# Reading mutations at a nanobody interface with a DUF397 protein

The starting design is a nanobody (VHH) that sits against a helical stretch of its target, a DUF397 domain-containing protein from an unclassified Arthrobacter. All structures and binding changes here are computed by a model, and none is measured.

Target sequence: MIPKTVSELQYQIAQTRISPASYSIGEFGDDRSCIVQAPDGDWETFNGERGKKLDLRRWDDEGDACVFFVGTLWAQTMQLLHKDNL

Starting nanobody: QVQLVESGGGSVQAGGSLRLSCAASGSTFSILSMGWFRQAPGKEREGVAALHVFGGTTYYANSVKGRFTVSLDNAKNTVYLQMNSLKPEDTALYYCAALLIVYDRDGDKSLPFYWGQGTQVTVSA

Structure prediction before any mutation:
Amino acid sequence: MIPKTVSELQYQIAQTRISPASYSIGEFGDDRSCIVQAPDGDWETFNGERGKKLDLRRWDDEGDACVFFVGTLWAQTMQLLHKDNL
Amino acid sequence: QVQLVESGGGSVQAGGSLRLSCAASGSTFSILSMGWFRQAPGKEREGVAALHVFGGTTYYANSVKGRFTVSLDNAKNTVYLQMNSLKPEDTALYYCAALLIVYDRDGDKSLPFYWGQGTQVTVSA
């Protein structure tokens, strides 16, 4: 099932072997992949580093941001995202 | 509905090079992420190299950094793994894998995950 919200995303990622240290959902985190909502209501995906947002992308749709984020975590961690995971 | 077909495996002496290909075909889809995994006899399958298609970012296992390069030809829906400076330790069955985006008729997205059949790489001393 594809996550359409960050709440669904968090629940689904928690069912995987992906380390919680690899990502931050809902808030900035250094040295990890982040997905957060900006003050204007748009969604942001980026890599946190020393207080800065690297490779920043903005999304007007929460579901699109979630899909992009899943792809990032899959590729970054090279975790087995087959039938038993997301 | 979608098939991944690997090619380019074979035997080579240490220090040699091989280029693996993985072509995706079938129903209409977009590729979200693709990667290469390998499994040597008696070992667990491990990630080798991966890329996030939309972001263009690539990732590598430490054991292959500087020797292997993953790349994508979007026009052909084909991912490549260029393997240089091969070592006997690289001997394994290599699989490609892809995470796709597919729209169903209700407008919902799905993220089906596909594996290829694998291609053997053998590196002799």
């Amino acid at each position: 099932m594809i996550p359409k919200t960050v709440s669904e995303l968090q629940y689904q990622i928690a069912q995987t072997r992906i380390s919680p240290a690899s990502y931050s959902i809902g808030e900035f985190g250094d040295d990890r992949s982040c997905i957060v909502q900006a003050p204007d209501g748009d969604w942001e995906t980026f890599n946190g580093e020393r207080g800065k947002k690297l490779d920043l992308r903005r999304w007007d749709d929460e579901g699109d941001a979630c899909v992009f984020f899943v792809g990032t975590l899959w590729a970054q961690t090279m975790q087995l995202l087959h039938k038993d995971n997301l | 509905q979608v098939q991944l077909v690997e090619s380019g495996g074979g035997s080579v002496q240490a220090g040699g090079s091989l280029r693996l290909s993985c072509a995706a075909s079938g129903s209409t889809f977009s590729i979200l992420s693709m990667g290469w995994f390998r499994q040597a006899p008696g070992k667990e399958r491990e990630g080798v190299a991966a890329l996030h298609v939309f972001g263009g970012t690539t990732y590598y296992a430490n054991s292959v950094k500087g020797r292997f390069t993953v790349s994508l030809d979007n026009a052909k829906n084909t991912v490549y793994l260029q393997m240089n400076s091969l070592k006997p330790e690289d001997t394994a069955l290599y699989y490609c894998a892809a995470l796709l985006i597919v729209y169903d008729r209700d407008g919902d997205k799905s993220l089906p995950f596909y594996w290829g059949q694998g291609t053997q790489v053998t590196v002799s001393a």

Numbering runs sequentially along each chain and follows no antibody scheme. The binder's CDR1 lies against target V67, G71 and W74, while CDR2 reaches R57, F68, T72, A75, Q76 and M78. CDR3 meets target I2, D64, V67 and W74, and framework residues F37 and W115 add contacts with W74, M78 and L80.

Each trial mutates the parent, the best design so far, and is compared with it. Mutated residues always belong to the binder.

## Trial 1

Problem: In CDR2, F54 rests on target F68 and hydrogen-bonds through its backbone to target R57, while G55 grazes both. What do F54Y and G55R do?

Solution: Computed binding goes down, and the model cannot place the variant reliably. An arginine beside target R57 may be repelled, though the added hydroxyl could also matter.

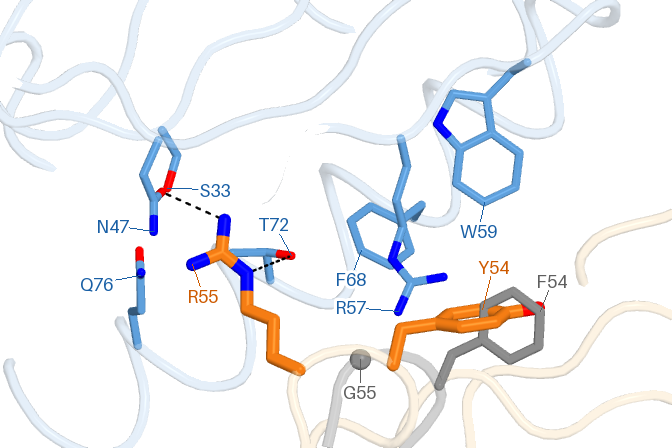
F54Y and G55R near target R57 and F68, with old side chains gray, new ones orange and target residues blue. Only one of the repeated predictions is pictured each time, with dashes for its possible hydrogen bonds; a bond that most other predictions lack is treated as absent in the text.

## Trial 2

Problem: S33 in CDR1 hydrogen-bonds to the backbone of target G71 and touches W74. How does S33I fare?

Solution: It is a poorer predicted binder, with no dependable pose. Isoleucine lacks the hydroxyl and adds branched bulk, probably a bad fit so close to the helix backbone.

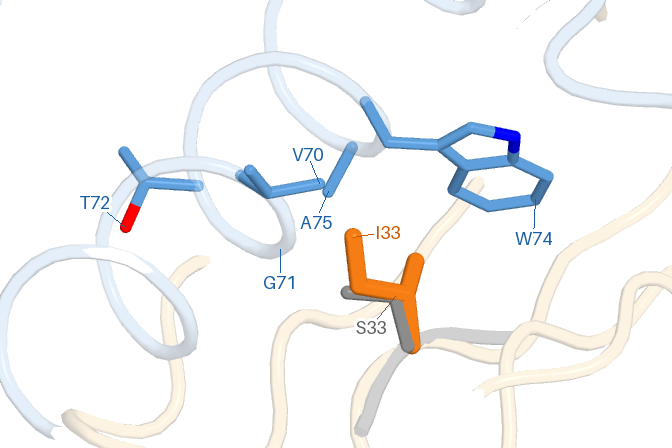
S33I, overlaid on the parent's pose, near target G71 and W74.

## Trial 3

Problem: G35 skims target W74. H52 contacts target F68, G71 and T72, with hydrogen bonds to F68 and T72. What follows from G35F and H52Q?

Solution: The modelled interaction gets weaker and its geometry becomes uncertain. Phenylalanine may crowd W74, or glutamine may miss the fit of histidine's flat ring.

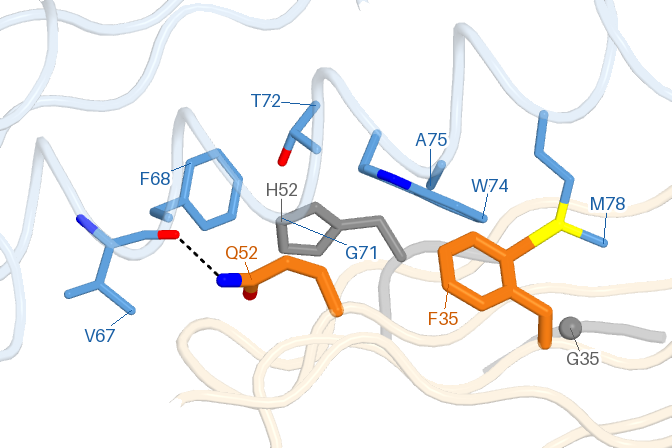
H52Q and G35F near target F68, T72 and W74.

## Trial 4

Problem: G55 lies at the edge of target R57 and F68, and Y59 leans on target A75 and Q76. What is expected of G55S with Y59W?

Solution: The pair is predicted to be deleterious, leaving no trustworthy pose. The larger indole may not fit against the helix, but serine's share is unknown.

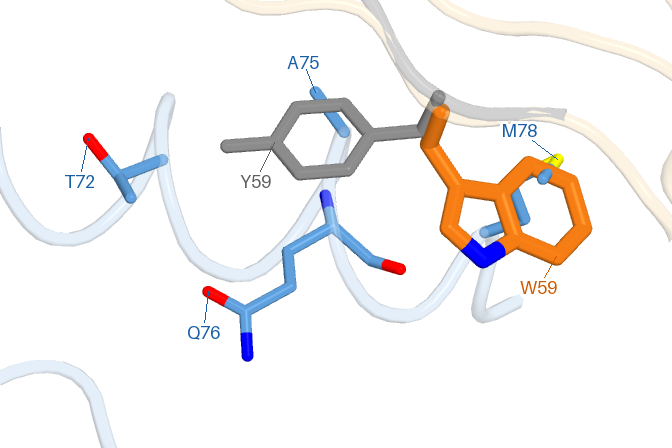
Y59W, overlaid on the parent's pose, near target A75 and Q76.

## Trial 5

Problem: G35 brushes target W74, F54 contacts target F68 and R57, and L111 meets target I2. How do G35S, F54V and L111F change binding?

Solution: Computed binding falls, and the placement is unreliable. Valine may be too short to cover F68, although either of the other mutations could be responsible.

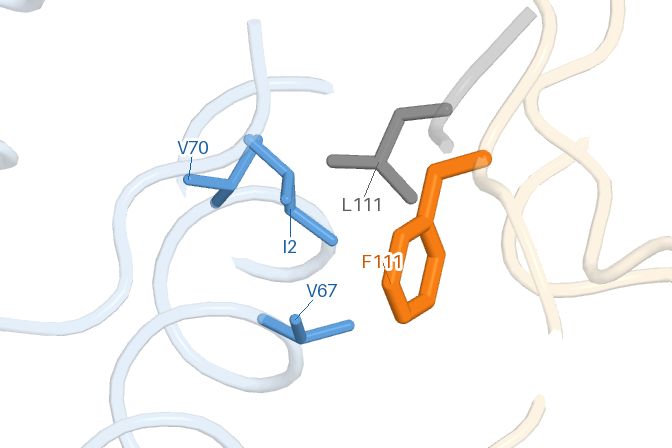
L111F, overlaid on the parent's pose, near target I2 and V70.

## Trial 6

Problem: F113 in CDR3 lies against target W74. What happens with F113N?

Solution: The variant is a far better predicted binder and becomes the parent. N113 hydrogen-bonds to W74 and touches target H82. Tryptophan is largely hydrophobic but has polar groups too, and a small amide apparently suits this spot better than a second ring.

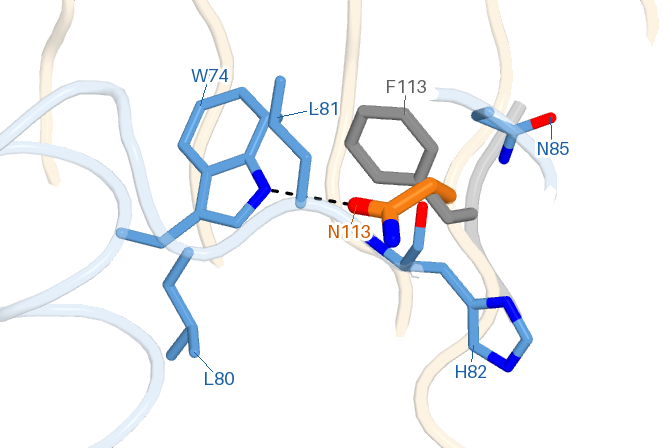
F113N near target W74, L81 and H82.

## Trial 7

Problem: L111 now contacts target I2 and V70, while N113 bonds to target W74 and meets H82. What do L111G and N113D do?

Solution: The modelled interaction gets much weaker, with no settled pose. Glycine removes a hydrophobic contact, and aspartate puts a charge beside a largely nonpolar surface. Either could be costly.

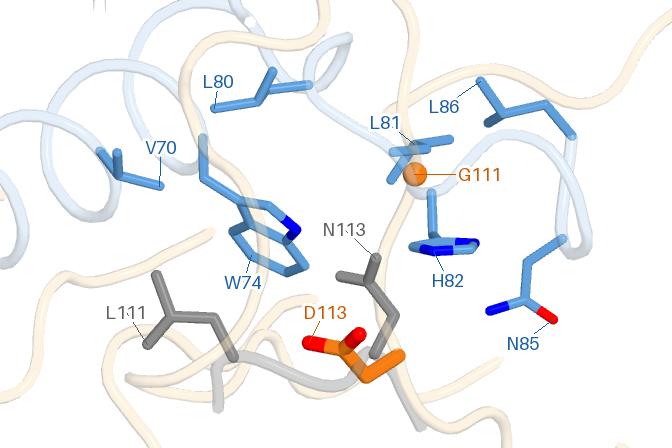
N113D and L111G, overlaid on the parent's pose, near target V70, W74 and H82.

## Trial 8

Problem: S33 bonds to target G71, K109 touches target I2 and forms a salt bridge with D64, and N113 bonds to target W74. How do S33M, K109S and N113E fare?

Solution: Computed binding drops sharply, and the model finds no convincing arrangement. Three polar interactions are put at risk at once, so none can be singled out.

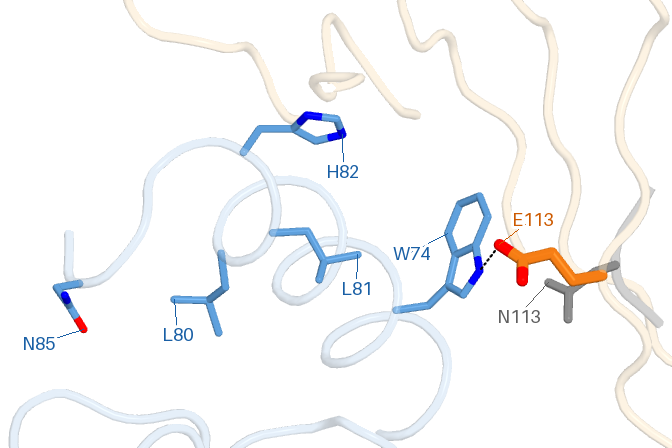
N113E near target W74 and H82.

## Trial 9

Problem: G35 just reaches target W74. H52 bonds to the backbone of target F68 and sits against G71 and T72. What comes of G35Y and H52M?

Solution: This is a much poorer predicted binder, whose position is unresolved. Methionine cannot reproduce histidine's hydrogen bond, and tyrosine may overfill the space left by glycine.

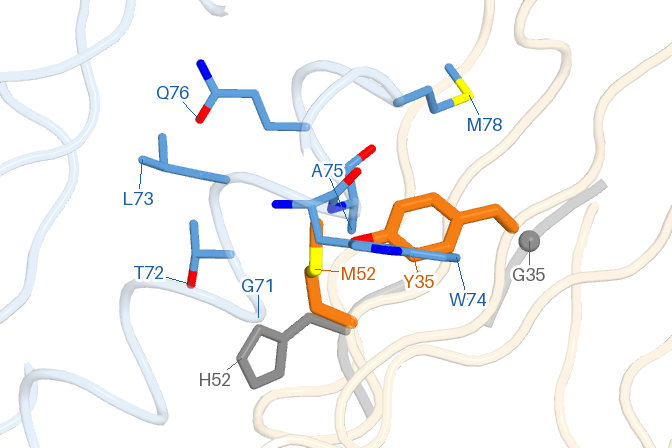
H52M and G35Y, overlaid on the parent's pose, near target G71, T72 and W74.

## Trial 10

Problem: L32 covers target V67 and G71, H52 contacts target F68, G71 and T72, and L99 meets target W74. What is the effect of L32I, H52Y and L99Q?

Solution: The set is predicted to be strongly deleterious, and no reliable pose emerges. Tyrosine may be too long for histidine's site, or glutamine too polar for leucine's.

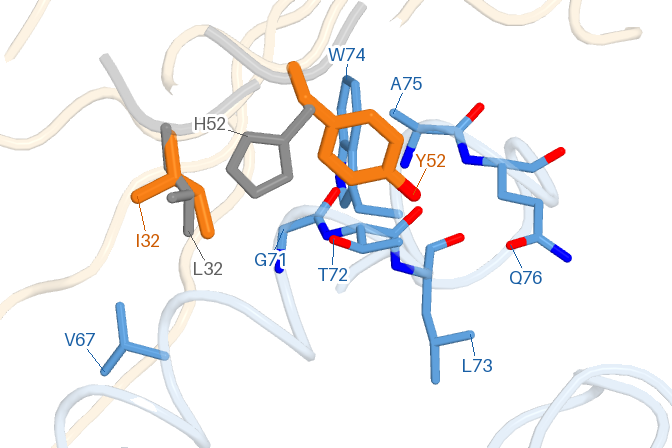
H52Y and L32I, overlaid on the parent's pose, near target V67, G71 and T72.

## Trial 11

Problem: A50 nestles against target A75 and M78, H52 bonds to target F68, and I101 grazes target V67. How do A50F, H52F and I101T perform?

Solution: Computed binding goes far down, leaving the docking uncertain. Phenylalanine at 52 offers no side-chain hydrogen bond, and at 50 it may push the helix away. Their effects are inseparable from threonine's.

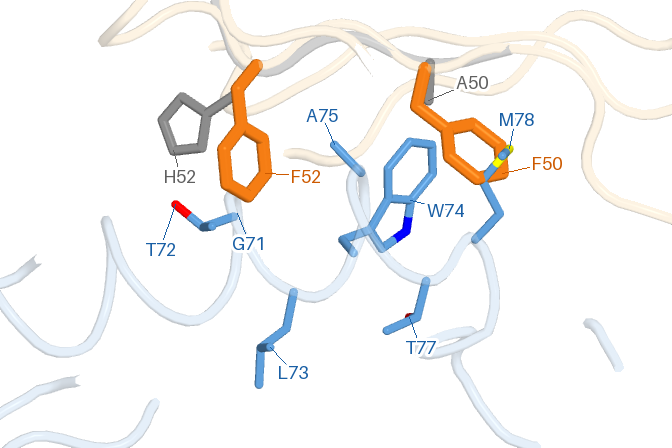
H52F and A50F, overlaid on the parent's pose, near target T72, A75 and M78.

## Trial 12

Problem: L32 rests on target V67 and G71, and G55 skims target R57 and F68. What do L32R and G55P bring?

Solution: The modelled interaction weakens greatly, without a credible pose. Arginine brings charge to a nonpolar patch, while proline may distort the CDR2 turn.

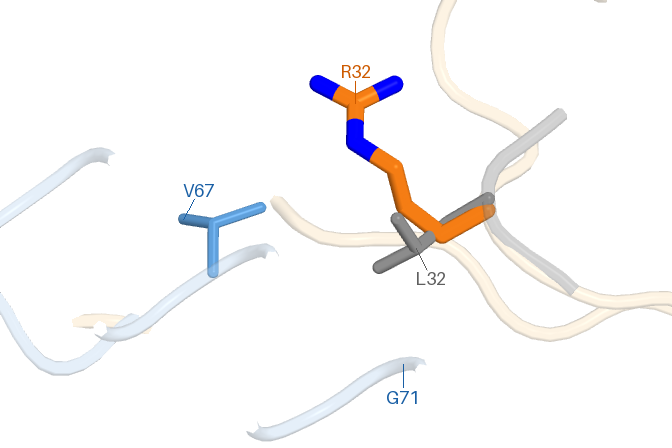
L32R, overlaid on the parent's pose, near target V67 and G71.

## Trial 13

Problem: M34 makes marginal contact with target W74, as G55 does with target R57 and F68. What results from M34A and G55A?

Solution: Computed binding goes up, and both mutations pass into the parent. A55 now sits against F68, binder L99 gains contact with target V70, and A34 remains marginal. The added methyl may supply useful hydrophobic contact, but neither mutation is tested alone.

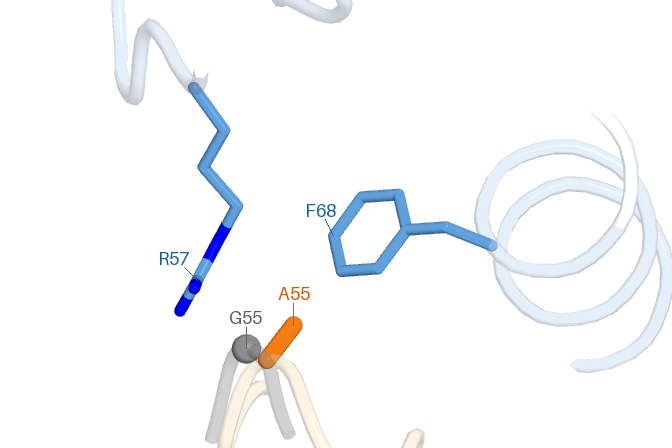
G55A near target R57 and F68.

## Trial 14

Problem: H52 bonds to the backbone of target F68 and fits against F68, G71 and T72. What does H52N do?

Solution: It is a far poorer predicted binder. N52 hydrogen-bonds to T72 but loses the F68 bond and the close packing. This single mutation suggests that the site needs histidine's shape as well as its polarity, consistent with the earlier substitutions here.

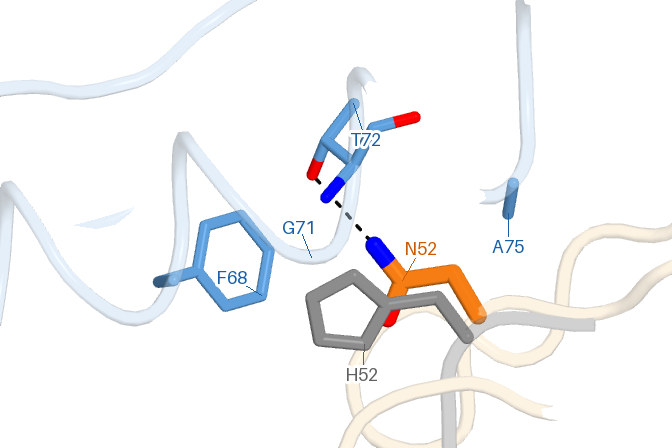
H52N near target F68, G71 and T72.

## Trial 15

Problem: A50 contacts target A75 and M78, while L51 brushes A75. How do A50G and L51I fare?

Solution: The modelled interaction gets weaker. G50 hardly reaches its two partners, I51 stays marginal, and binder N113 loses its bond to target W74. The missing methyl may loosen the fit, though isoleucine could contribute.

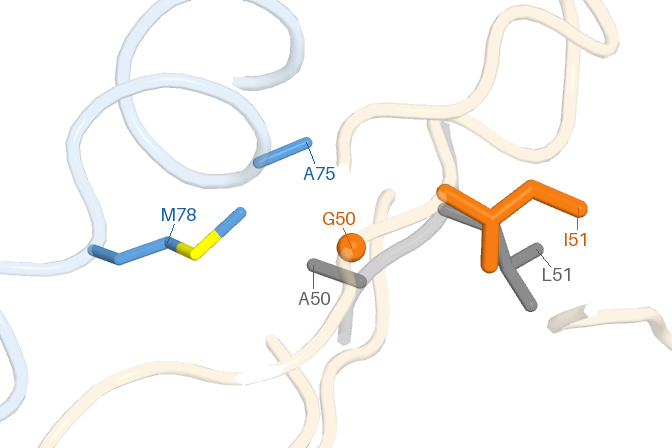
A50G and L51I near target A75 and M78.

## Trial 16

Problem: L32 meets target V67 and G71, L51 skims target A75, and L99 contacts target V70 and W74. What follows from L32F, L51P and L99I?

Solution: They are predicted to be highly deleterious, and the pose is indeterminate. Proline may disrupt the strand entering CDR2, and the other two replacements, although hydrophobic, alter the shape facing the helix.

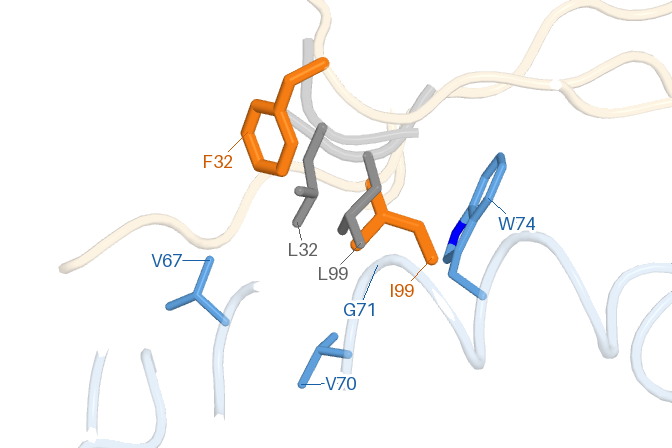
L32F and L99I, overlaid on the parent's pose, near target V67, V70 and W74.

## Trial 17

Problem: T28 and Y103 have no consistent target contacts, while F54 rests on target F68 and bonds through its backbone to R57. What do T28S, F54L and Y103R do?

Solution: The trio is predicted to be beneficial and is carried forward. L54 keeps both interactions, so an aromatic ring appears unnecessary there. S28 and R103 still lack lasting contacts, leaving the gain unexplained.

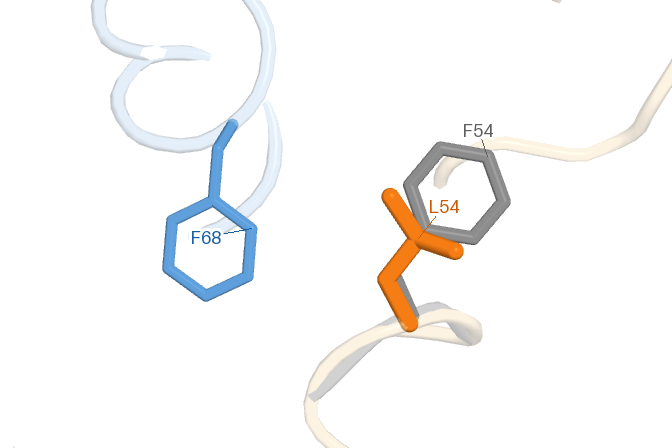
F54L near target F68.

## Trial 18

Problem: S33 bonds to the backbone of target G71 and lies beside W74. What is the effect of S33R?

Solution: Computed binding falls steeply, and the binder cannot be placed with confidence. Arginine can donate hydrogen bonds but is probably too large, as isoleucine and methionine may also be.

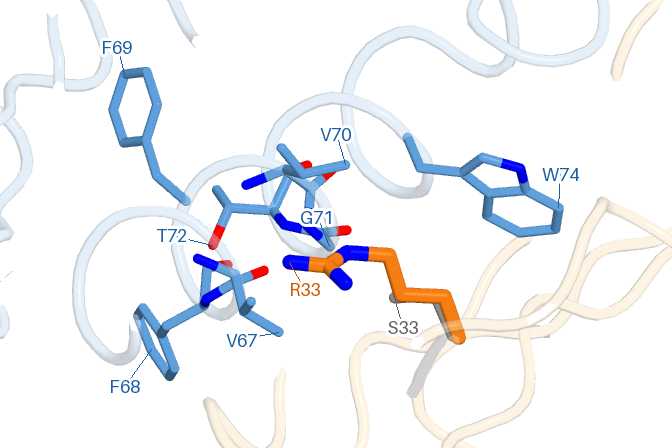
S33R, overlaid on the parent's pose, near target G71 and W74.

## Trial 19

Problem: L51 grazes target A75, and Y59 covers target A75 and Q76. How do L51H and Y59D fare?

Solution: The variant is a much poorer predicted binder, with no well-defined pose. Aspartate trades a broad ring for a short, charged group, and histidine may disturb the nanobody's own packing.

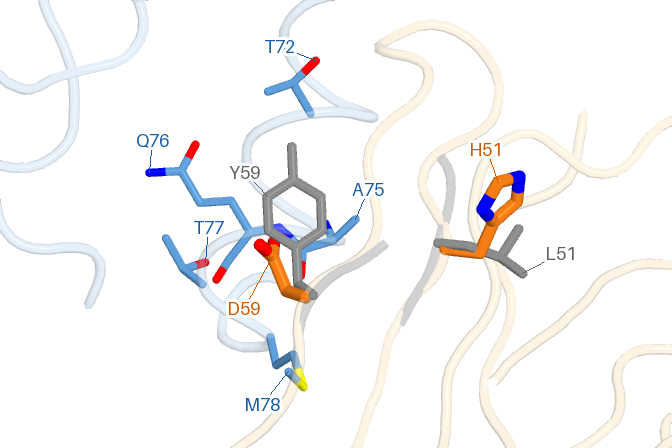
Y59D and L51H, overlaid on the parent's pose, near target A75 and Q76.

## The best design and what the target wants

The best design comes from trial 17 and carries T28S, M34A, F54L, G55A, Y103R and F113N. It is a far better predicted binder than the start, with a confidently modelled interface.

Final nanobody: QVQLVESGGGSVQAGGSLRLSCAASGSSFSILSAGWFRQAPGKEREGVAALHVLAGTTYYANSVKGRFTVSLDNAKNTVYLQMNSLKPEDTALYYCAALLIVRDRDGDKSLPNYWGQGTQVTVSA

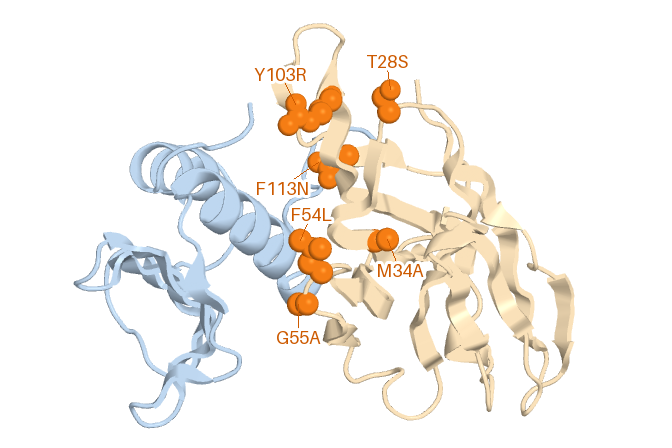
The whole final complex, with the target pale blue, the binder pale orange and side chains that differ from the start as orange spheres.

The predictions favor a close, mostly hydrophobic fit along the target helix, held by a few hydrogen bonds. The best evidence, from single mutations, supports a small serine at binder position 33 for the G71 backbone, histidine at 52 for the F68 backbone, and asparagine rather than phenylalanine at 113 beside W74.

Combined mutations give more tentative preferences. Leucines at binder positions 32, 99 and 111 cover target V67, V70, W74 and I2. Leucine at 54 and alanine at 55 suit target F68, while alanine at 50 and tyrosine at 59 suit the surface around A75. Binder F37, A97 and W115, never varied, complete the contact with target W74, M78 and L81.

The predictions argue against enlarging binder position 33 or replacing H52. With less certainty, they also disfavor aromatic rings at 35 or 50, proline at 51 or 55, and charged side chains at 32, 55, 59 or 113.